# Editing an antibody against a Roadblock/LC7 domain

The target is a Roadblock/LC7 domain-containing protein from Rhodobacterales: MKIQDHLDQLRKSSFGCNLAAFGDISSGLILRSSSDRPCPRELLDSLCEDAIRCFALADRHSRPEGTESDVYGASVISFTARRSHVFARNDTETDDVVCAIIEQAQAIDPVLRAARETAEKISEDST

The starting antibody Fv is: VH: QVQLQESGGGLVQPRGSLKLSCAASGFNFRIKSMNWVRQAPGKGLEWVARISKIFLDSATYYADSVRDRFTISRDDSQSMLYLQMNNLKTEDTGIYYCVRQAPYIPFSYWGQGTTLTVSS VL: DIQLTQSPSSLAVSAGEKVTMNCKSSQNLFRPGVLLNNLAWYRQKPGQSPKLLIYWADIRRSGVPDRFTGSGSGTDFTLTISSVQAEDLAVYYCKQSYSQPTFGGGTKLEIK

Predicted structure:
Amino acid sequence: MKIQDHLDQLRKSSFGCNLAAFGDISSGLILRSSSDRPCPRELLDSLCEDAIRCFALADRHSRPEGTESDVYGASVISFTARRSHVFARNDTETDDVVCAIIEQAQAIDPVLRAARETAEKISEDST
Amino acid sequence: QVQLQESGGGLVQPRGSLKLSCAASGFNFRIKSMNWVRQAPGKGLEWVARISKIFLDSATYYADSVRDRFTISRDDSQSMLYLQMNNLKTEDTGIYYCVRQAPYIPFSYWGQGTTLTVSS
Amino acid sequence: DIQLTQSPSSLAVSAGEKVTMNCKSSQNLFRPGVLLNNLAWYRQKPGQSPKLLIYWADIRRSGVPDRFTGSGSGTDFTLTISSVQAEDLAVYYCKQSYSQPTFGGGTKLEIK
């Protein structure tokens, strides 16, 4: 499957998800996105920087044992007044990030799991 | 278990050529940017070249000291990194390390190095 | 190119002592968009390849003992070892990735 197909599947299968995107945190670029409504350019431009800030916050507070691996390596969540931002990566050593934006008051755990699975599938397919 | 194994070092005369190899295992090679870093005898570390992951079209970057003489390349199907070195100079002498790159966690894994000696 | 100057060039301490070493950059390494300083610390034990200790100035890599602490911002950075152990005998390098990577000249740590 192409990256676009994986992002479309993530967005459509995740209730309340308005945007799914795939980016490279090393260049700060969103390489592909899936949205069913207009997406502000400023939002896309900031996603990779927001991901880096969230990952750094999680990594700065990490302890090796006894802590959930999701906090240290796979995904983080950022909240705003009206939306949740989910950032997922395969591990702490990848530059690839899957971003999902969900309307507030939606169930987050299914989207977090789906974003992690999407990141893994894109890595496996590499097409 | 991430492993990087360099090979192909040796003794070469000035203006000669040599190709280094690095075999990678234990991770998905094609989605990682890769680098060569060198260390002259008794000296510090110098970045030499980078080749980006497949998602960035495997773009290449070089230090000024090696530009137009060295060519970095990769074979993602065999998980191999290469450095073709031409027109070698005595200042190219040193240990060459294969290094996995992620800008978020930079230079996270290093091979054990292979030694190049350029001497007349 | 961004130059990194490390000090001291070498030092010797007894096991259990606190060690502080410095890295000064010719340019500001702070990236405002991510609110992080693009500087890393590496340890190279005798006969071994370098290993990453600290990234983004103050984040310890998983598996690195908490006696290692990175600090600083902008152009001035510090690596601190709170209680030195015999295995810490090494050369320590700082590295910036704000632009094309460059390394400091290293600080050699010896244990008396």
């Amino acid at each position: 499957m192409k990256i676009q197909d994986h992002l479309d599947q993530l967005r459509k299968s995740s209730f309340g998800c308005n945007l799914a995107a795939f980016g490279d945190i090393s260049s700060g670029l969103i390489l592909r996105s899936s949205s069913d409504r207009p997406c502000p350019r400023e939002l896309l431009d900031s996603l990779c920087e927001d991901a880096i800030r969230c990952f750094a916050l999680a990594d700065r507070h990490s302890r090796p044992e006894g802590t959930e691996s999701d906090v240290y390596g796979a995904s983080v969540i950022s909240f705003t007044a009206r939306r949740s931002h989910v950032f997922a990566r395969n591990d702490t050593e990848t530059d690839d990030v899957v971003c999902a934006i969900i309307e507030q008051a939606q169930a987050i755990d299914p989207v977090l799991r789906a974003a992690r699975e999407t990141a893994e599938k894109i890595s496996e397919d590499s097409t | 278990q991430v492993q990087l194994q360099e090979s192909g070092g040796g003794l070469v005369q000035p203006r000669g050529s040599l190709k280094l190899s690095c075999a990678a295992s234990g991770f998905n090679f094609r989605i990682k940017s890769m680098n060569w870093v060198r260390q002259a005898p008794g000296k510090g570390l110098e970045w030499v070249a980078r080749i980006s992951k497949i998602f960035l079209d495997s773009a290449t970057y070089y230090a000024d000291s090696v530009r137009d003489r060295f060519t970095i390349s990769r074979d993602d199907s065999q998980s191999m990194l290469y450095l073709q070195m031409n027109n070698l100079k005595t200042e190219d002498t040193g240990i060459y390390y294969c290094v996995r790159q992620a800008p978020y966690i930079p230079f996270s894994y290093w091979g054990q190095g292979t030694t190049l000696t350029v001497s007349s | 190119d961004i130059q990194l100057t490390q000090s001291p060039s070498s030092l010797a301490v007894s096991a259990g002592e606190k060690v502080t070493m410095n890295c000064k950059s010719s340019q500001n390494l702070f990236r405002p968009g991510v609110l992080l300083n693009n500087l890393a610390w590496y340890r190279q034990k005798p006969g071994q390849s370098p290993k990453l200790l600290i990234y983004w100035a103050d984040i310890r890599r998983s598996g690195v003992p908490d006696r290692f602490t990175g600090s600083g911002s902008g152009t001035d950075f510090t690596l601190t070892i709170s209680s030195v152990q015999a295995e810490d005998l090494a050369v320590y390098y700082c590295k910036q990735s704000y632009s094309q990577p460059t390394f400091g000249g290293g600080t050699k740590l010896e244990i008396k």

The site includes a hydrophobic patch around Ile3, Phe22 and Ile122, acidic residues at Asp24 and the Glu93–Asp96 loop, and a helix running through Glu49–Arg60. H: and L: mark the antibody's heavy and light chains, each numbered sequentially; unprefixed residues are the target's.

Every structure and every edit's effect comes from a prediction model, not from measurement. Each candidate is built from and compared with the reference, the best design so far.

## 1. The heavy-chain loops

H:Asn28 hydrogen-bonds to Ser123, H:Phe55 fills the hydrophobic patch, H:Leu56 rests on Asp24, and H:Ser108 hydrogen-bonds to Glu93. What does H:Asn28Thr + H:Phe55Ile + H:Leu56Gly + H:Ser108Gly do?

It is predicted to destabilize the complex greatly, leaving no reliable pose. Smaller side chains may leave gaps, though no single edit can be blamed.

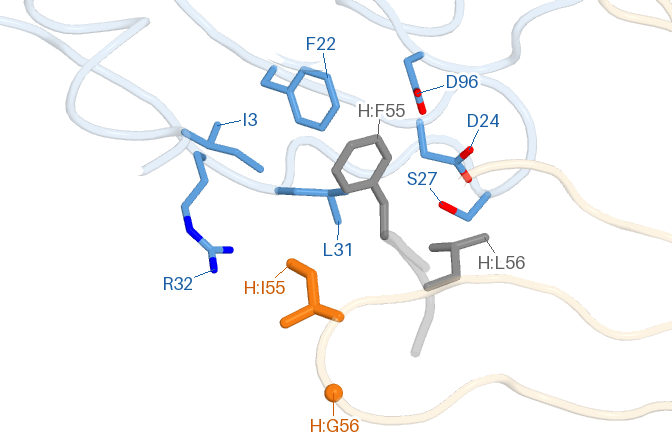
H:Phe55Ile and H:Leu56Gly overlaid on the earlier pose near Ile3, Phe22 and Asp24, with old side chains gray, new ones orange and target residues blue. Here and below, any dashes link polar atoms that lie close in one sampled model; the discussion ignores those that don't recur across predictions.

## 2. Charged positions

H:Lys53 forms salt bridges with Asp24 and Asp96, as L:Asp58 does with Arg60. How does H:Lys53Thr + L:Asp58Trp fare?

The predicted loss is large, and the pose uncertain. Both replacements are neutral, so lost charge pairing is a plausible cause.

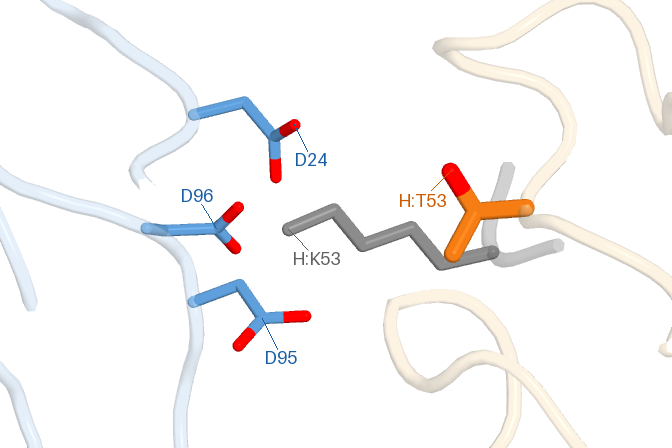
H:Lys53Thr overlaid on the earlier pose near Asp24, Asp95 and Asp96.

## 3. Around acidic residues

H:Leu56 touches Asp24, H:Ile105 lies against Thr92 and Glu93, H:Tyr109 against Glu93, and framework residue L:Tyr55 hydrogen-bonds to Asp59. What follows from H:Leu56Phe + H:Ile105Leu + H:Tyr109Arg + L:Tyr55Leu?

A predicted loss follows, without a trustworthy pose. Leucine cannot make tyrosine's hydrogen bond, which may contribute.

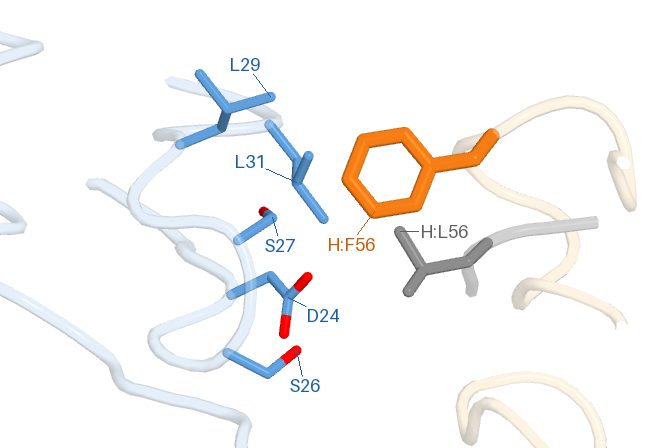
H:Leu56Phe near Asp24, Ser27 and Leu31.

## 4. CDR-H1

H:Arg30 hydrogen-bonds to Ser126 and the Glu124 backbone, while H:Ile31 only grazes the target. Does H:Arg30Ile + H:Ile31Leu matter?

Predicted stability hardly changes, so the reference stays. H:Ile30 makes no lasting contact and H:Leu31 brushes Ile122, suggesting that the arginine's bonds are dispensable.

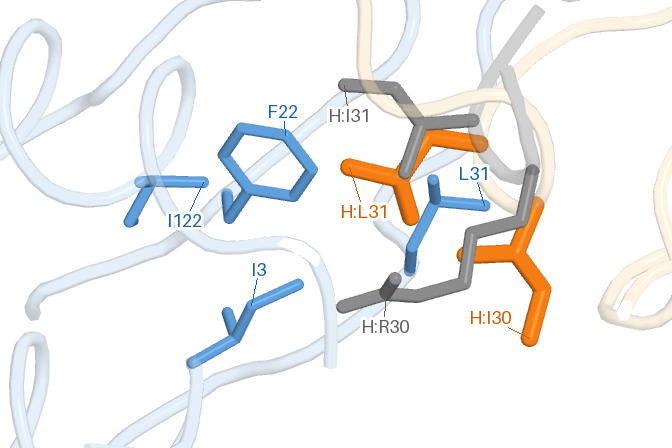
H:Arg30Ile and H:Ile31Leu near Phe22 and Ile122, with the old binder laid onto the new pose.

## 5. CDR-H3

H:Pro103 contacts Ser26 and Asp95, and H:Tyr104 spans Ile25, Ile52, Phe55, Ala56 and Asp59. H:Ile105 and H:Ser108 both meet Glu93. What about H:Pro103Leu + H:Tyr104Arg + H:Ile105Tyr + H:Ser108Asp?

The prediction is about level, and the edits are dropped. H:Leu103 reaches Ile25 and Ile52, and H:Arg104 pairs with Asp59. However, H:Arg104 nears Arg63 and Arg89, and H:Asp108 nears Glu93, so repulsion may offset the new contacts.

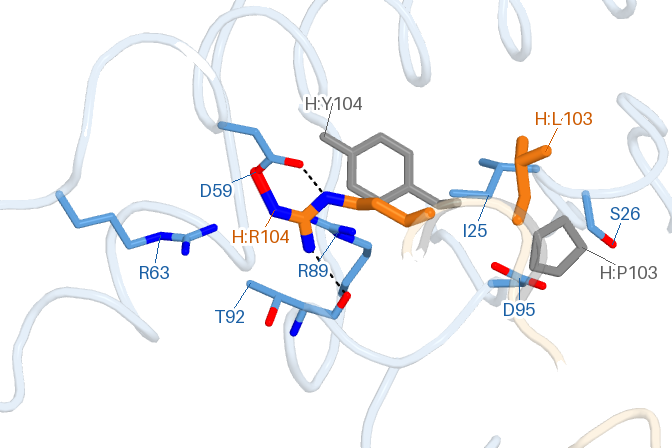
H:Pro103Leu and H:Tyr104Arg among Ile25, Asp59, Arg63 and Arg89.

## 6. Across both chains

H:Asn28 bonds to Ser123, H:Lys32 pairs with Asp91, H:Phe55 covers the hydrophobic patch, and L:Leu36 sits on Ala56. Where does H:Asn28Tyr + H:Lys32Tyr + H:Phe55Ser + L:Leu36Glu lead?

The complex is predicted to be strongly destabilized, and its arrangement is unclear. Serine and glutamate probably suit those nonpolar surfaces poorly.

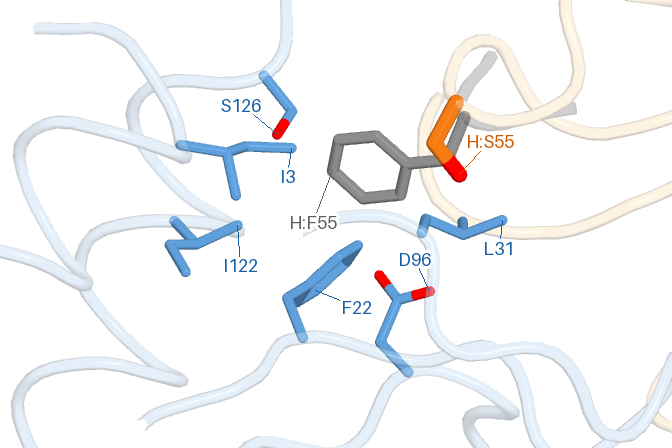
H:Phe55Ser near Ile3, Phe22 and Ile122.

## 7. Polar side chains

H:Asn28 hydrogen-bonds to Ser123, including its backbone, and L:Asp58 pairs with Arg60. What is the effect of H:Asn28Asp + L:Asp58Ser?

These modest edits bring a large predicted loss and no dependable pose. Aspartate lacks asparagine's hydrogen-bond donor and serine cannot form a salt bridge; either could be responsible.

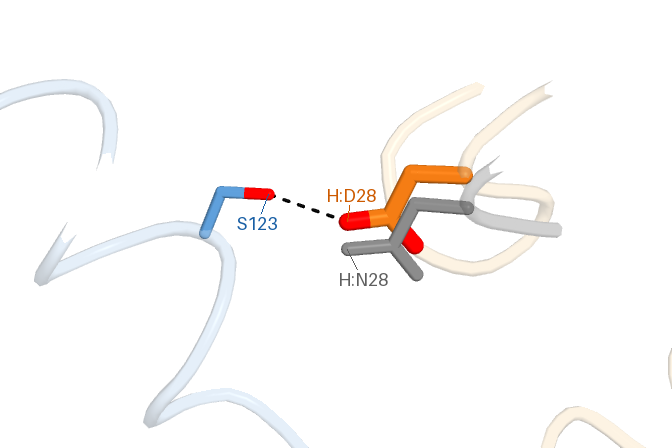
H:Asn28Asp beside Ser123.

## 8. Rings and leucines

H:Phe55 occupies the hydrophobic patch, H:Leu56 meets Asp24, L:Leu36 meets Ala56, and L:Asp58 pairs with Arg60. How does H:Phe55Leu + H:Leu56Tyr + L:Leu36Phe + L:Asp58Ser compare?

The predicted loss is large, with no settled pose. Every candidate replacing H:Phe55 or L:Asp58 has lost heavily, hinting that the ring and the charge matter, though neither is tested alone.

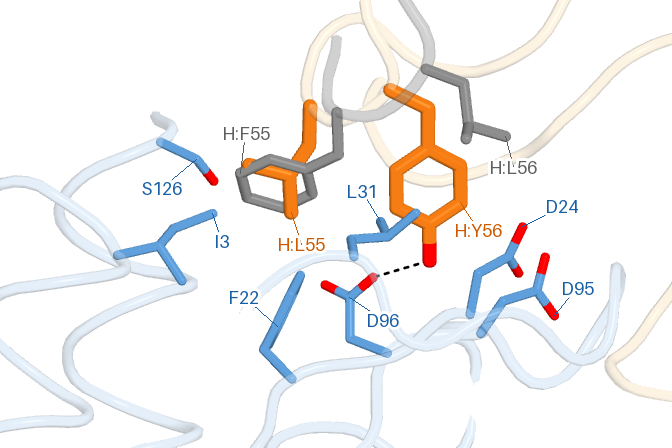
H:Phe55Leu and H:Leu56Tyr near Ile3, Phe22 and Asp24.

## 9. Around the site

H:Ile31 skims Ser123, H:Lys53 pairs with Asp24 and Asp96, H:Tyr104 lies along the helix, and L:Arg61 pairs with Glu93. What comes of H:Ile31Leu + H:Lys53Arg + H:Tyr104Asn + L:Arg61Tyr?

This candidate is predicted to stabilize the complex and becomes the reference. H:Leu31 packs against Ser123, H:Arg53 keeps the salt bridges while reaching Asp95, and L:Tyr61 packs against and hydrogen-bonds to Glu93. H:Asn104 touches only Ile25. Closer engagement of the acidic loop may help, but the credit cannot be divided.

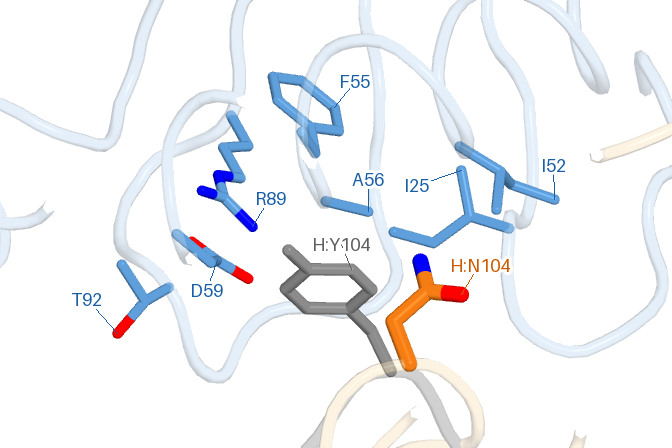
H:Tyr104Asn near Ile25, Ile52, Phe55 and Asp59.

## 10. CDR-H2 and CDR-L1

H:Ile54 has no lasting target contact, and the L:Gly33 backbone hydrogen-bonds to Arg53. What happens with H:Ile54Thr + L:Gly33Ser?

The result is a large predicted loss. L:Ser33 keeps the backbone bond and gains a hydrogen bond to Glu49, while H:Thr54 stays clear of the target. H:Arg53 leaves Asp95 and H:Phe55 shifts from Ser126 to Leu31. These contacts hardly explain the loss; either edit might disturb its loop's shape.

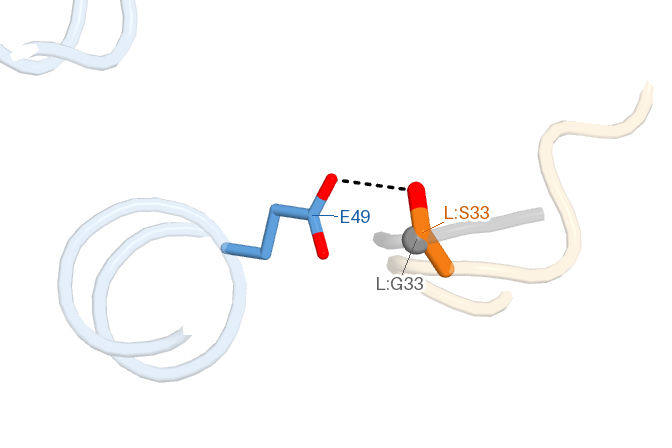
L:Gly33Ser beside Glu49.

## 11. Back to the heavy chain

H:Lys32 bonds to the Glu93 backbone, H:Ile54 remains uninvolved, H:Leu56 contacts Asp24 and Ser27, and H:Asn104 touches Ile25. What does H:Lys32Leu + H:Ile54Val + H:Leu56Pro + H:Asn104Gln bring?

It is predicted to destabilize the complex severely, and no clear pose emerges. Proline may distort CDR-H2, and leucine removes a positive charge near the acidic loop.

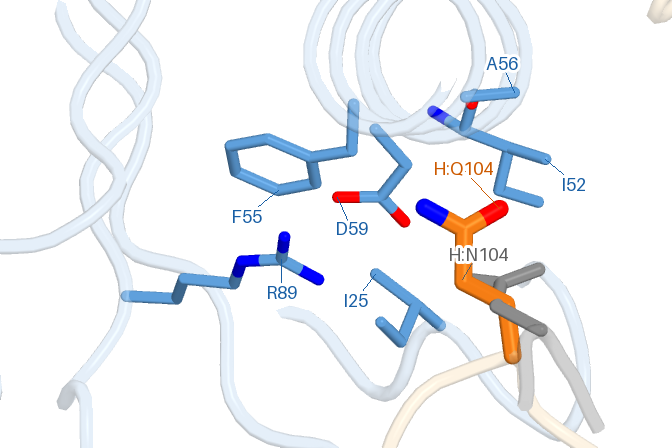
H:Asn104Gln near Ile25, Ile52 and Asp59.

## 12. Small side chains

H:Ser33 and H:Ala102 only brush Asp95, and the alanine also grazes Glu93. Does H:Ser33Asn + H:Ala102Ser change anything?

It yields a predicted gain, and both edits enter the reference. H:Asn33 hydrogen-bonds to Ser26, perhaps thanks to its longer reach, while H:Ser102 still makes little contact. H:Pro103 shifts toward Glu93 and Thr94, and H:Ile105 loses its packing.

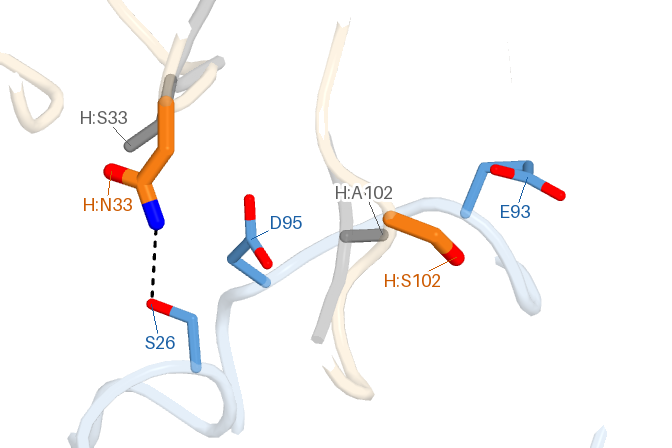
H:Ser33Asn and H:Ala102Ser near Ser26, Glu93 and Asp95.

## 13. An arginine and a proline

H:Arg30 now bonds to the Ser126 and Thr127 backbones. H:Pro103 packs against Ile25 and Glu93–Asp95, with a backbone bond to Ser26. How does H:Arg30Asn + H:Pro103Gly turn out?

The pair is predicted to stabilize the complex and is carried forward. H:Asn30 retains a bond to Ser126, the H:Gly103 backbone bonds to Asp95, and H:Ser102 settles against Glu93. Glycine offers flexibility and a backbone NH that proline lacks, which may improve the fit, though H:Leu103 made a backbone bond to Asp95 in a candidate with no net gain.

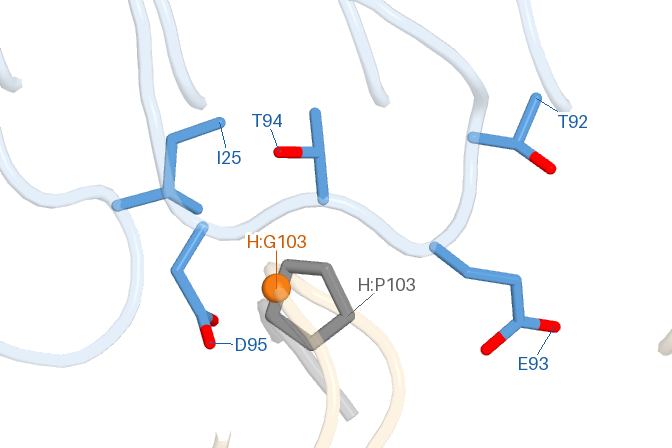
H:Pro103Gly near Ile25, Glu93 and Asp95.

## 14. Facing the helix

H:Asn104 touches Ile25, and the L:Gly33 backbone bonds to Arg53. What results from H:Asn104Trp + L:Gly33Lys?

The outcome is a predicted loss. H:Trp104 recovers much of the original tyrosine's packing and hydrogen-bonds to Asp59. L:Lys33 meets Glu49 but loses the Arg53 bond, and L:Tyr55 stops packing against Asp59. Both candidates replacing L:Gly33 lose ground, so that loop may need glycine.

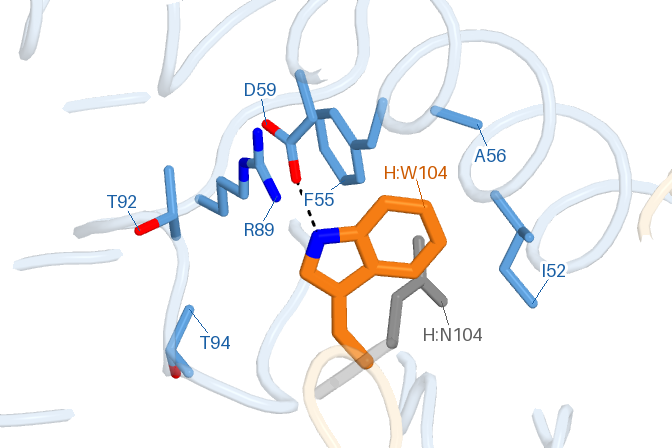
H:Asn104Trp near Ile52, Phe55, Ala56 and Asp59.

## What the predictions favor

The best design is candidate 13, which includes the edits of candidates 9 and 12. Its modelled interface is confident, with a large predicted gain over the start: VH: QVQLQESGGGLVQPRGSLKLSCAASGFNFNLKNMNWVRQAPGKGLEWVARISRIFLDSATYYADSVRDRFTISRDDSQSMLYLQMNNLKTEDTGIYYCVRQSGNIPFSYWGQGTTLTVSS VL: DIQLTQSPSSLAVSAGEKVTMNCKSSQNLFRPGVLLNNLAWYRQKPGQSPKLLIYWADIRYSGVPDRFTGSGSGTDFTLTISSVQAEDLAVYYCKQSYSQPTFGGGTKLEIK

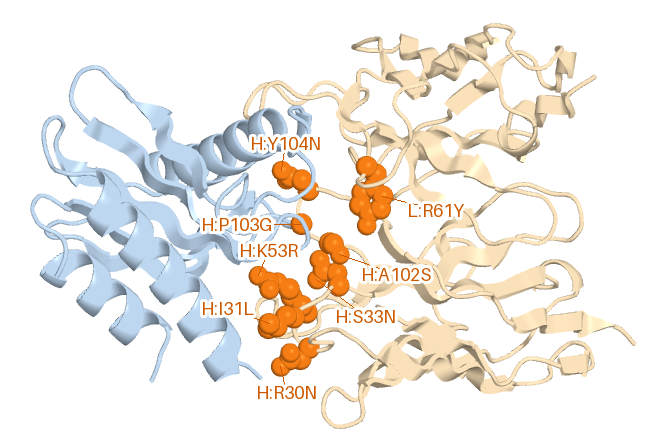
The final complex, with the target pale blue, the binder pale orange and changed side chains as orange spheres.

The predictions favor an aromatic H:Phe55 against Ile3 and Phe22, a positive H:Arg53 at Asp24 and Asp96, and a negative L:Asp58 opposite Arg60. Along the helix, they retain nonpolar L:Val34, L:Leu35, L:Leu36 and L:Ile59, with L:Tyr55 bonding to Asp59. Around Ser26 and the acidic loop, they favor hydrogen bonds from H:Lys32, H:Asn33, H:Ser102, H:Gly103, H:Ser108 and L:Tyr61, plus H:Arg100's salt bridge to Glu93. A large side chain at H:104 appears unnecessary.

They discourage removing the charges at H:53 or L:58, shrinking H:Phe55, and replacing H:Asn28, H:Ile54, H:Leu56 or L:Gly33. Because edits always come in groups, each of these preferences is an inference.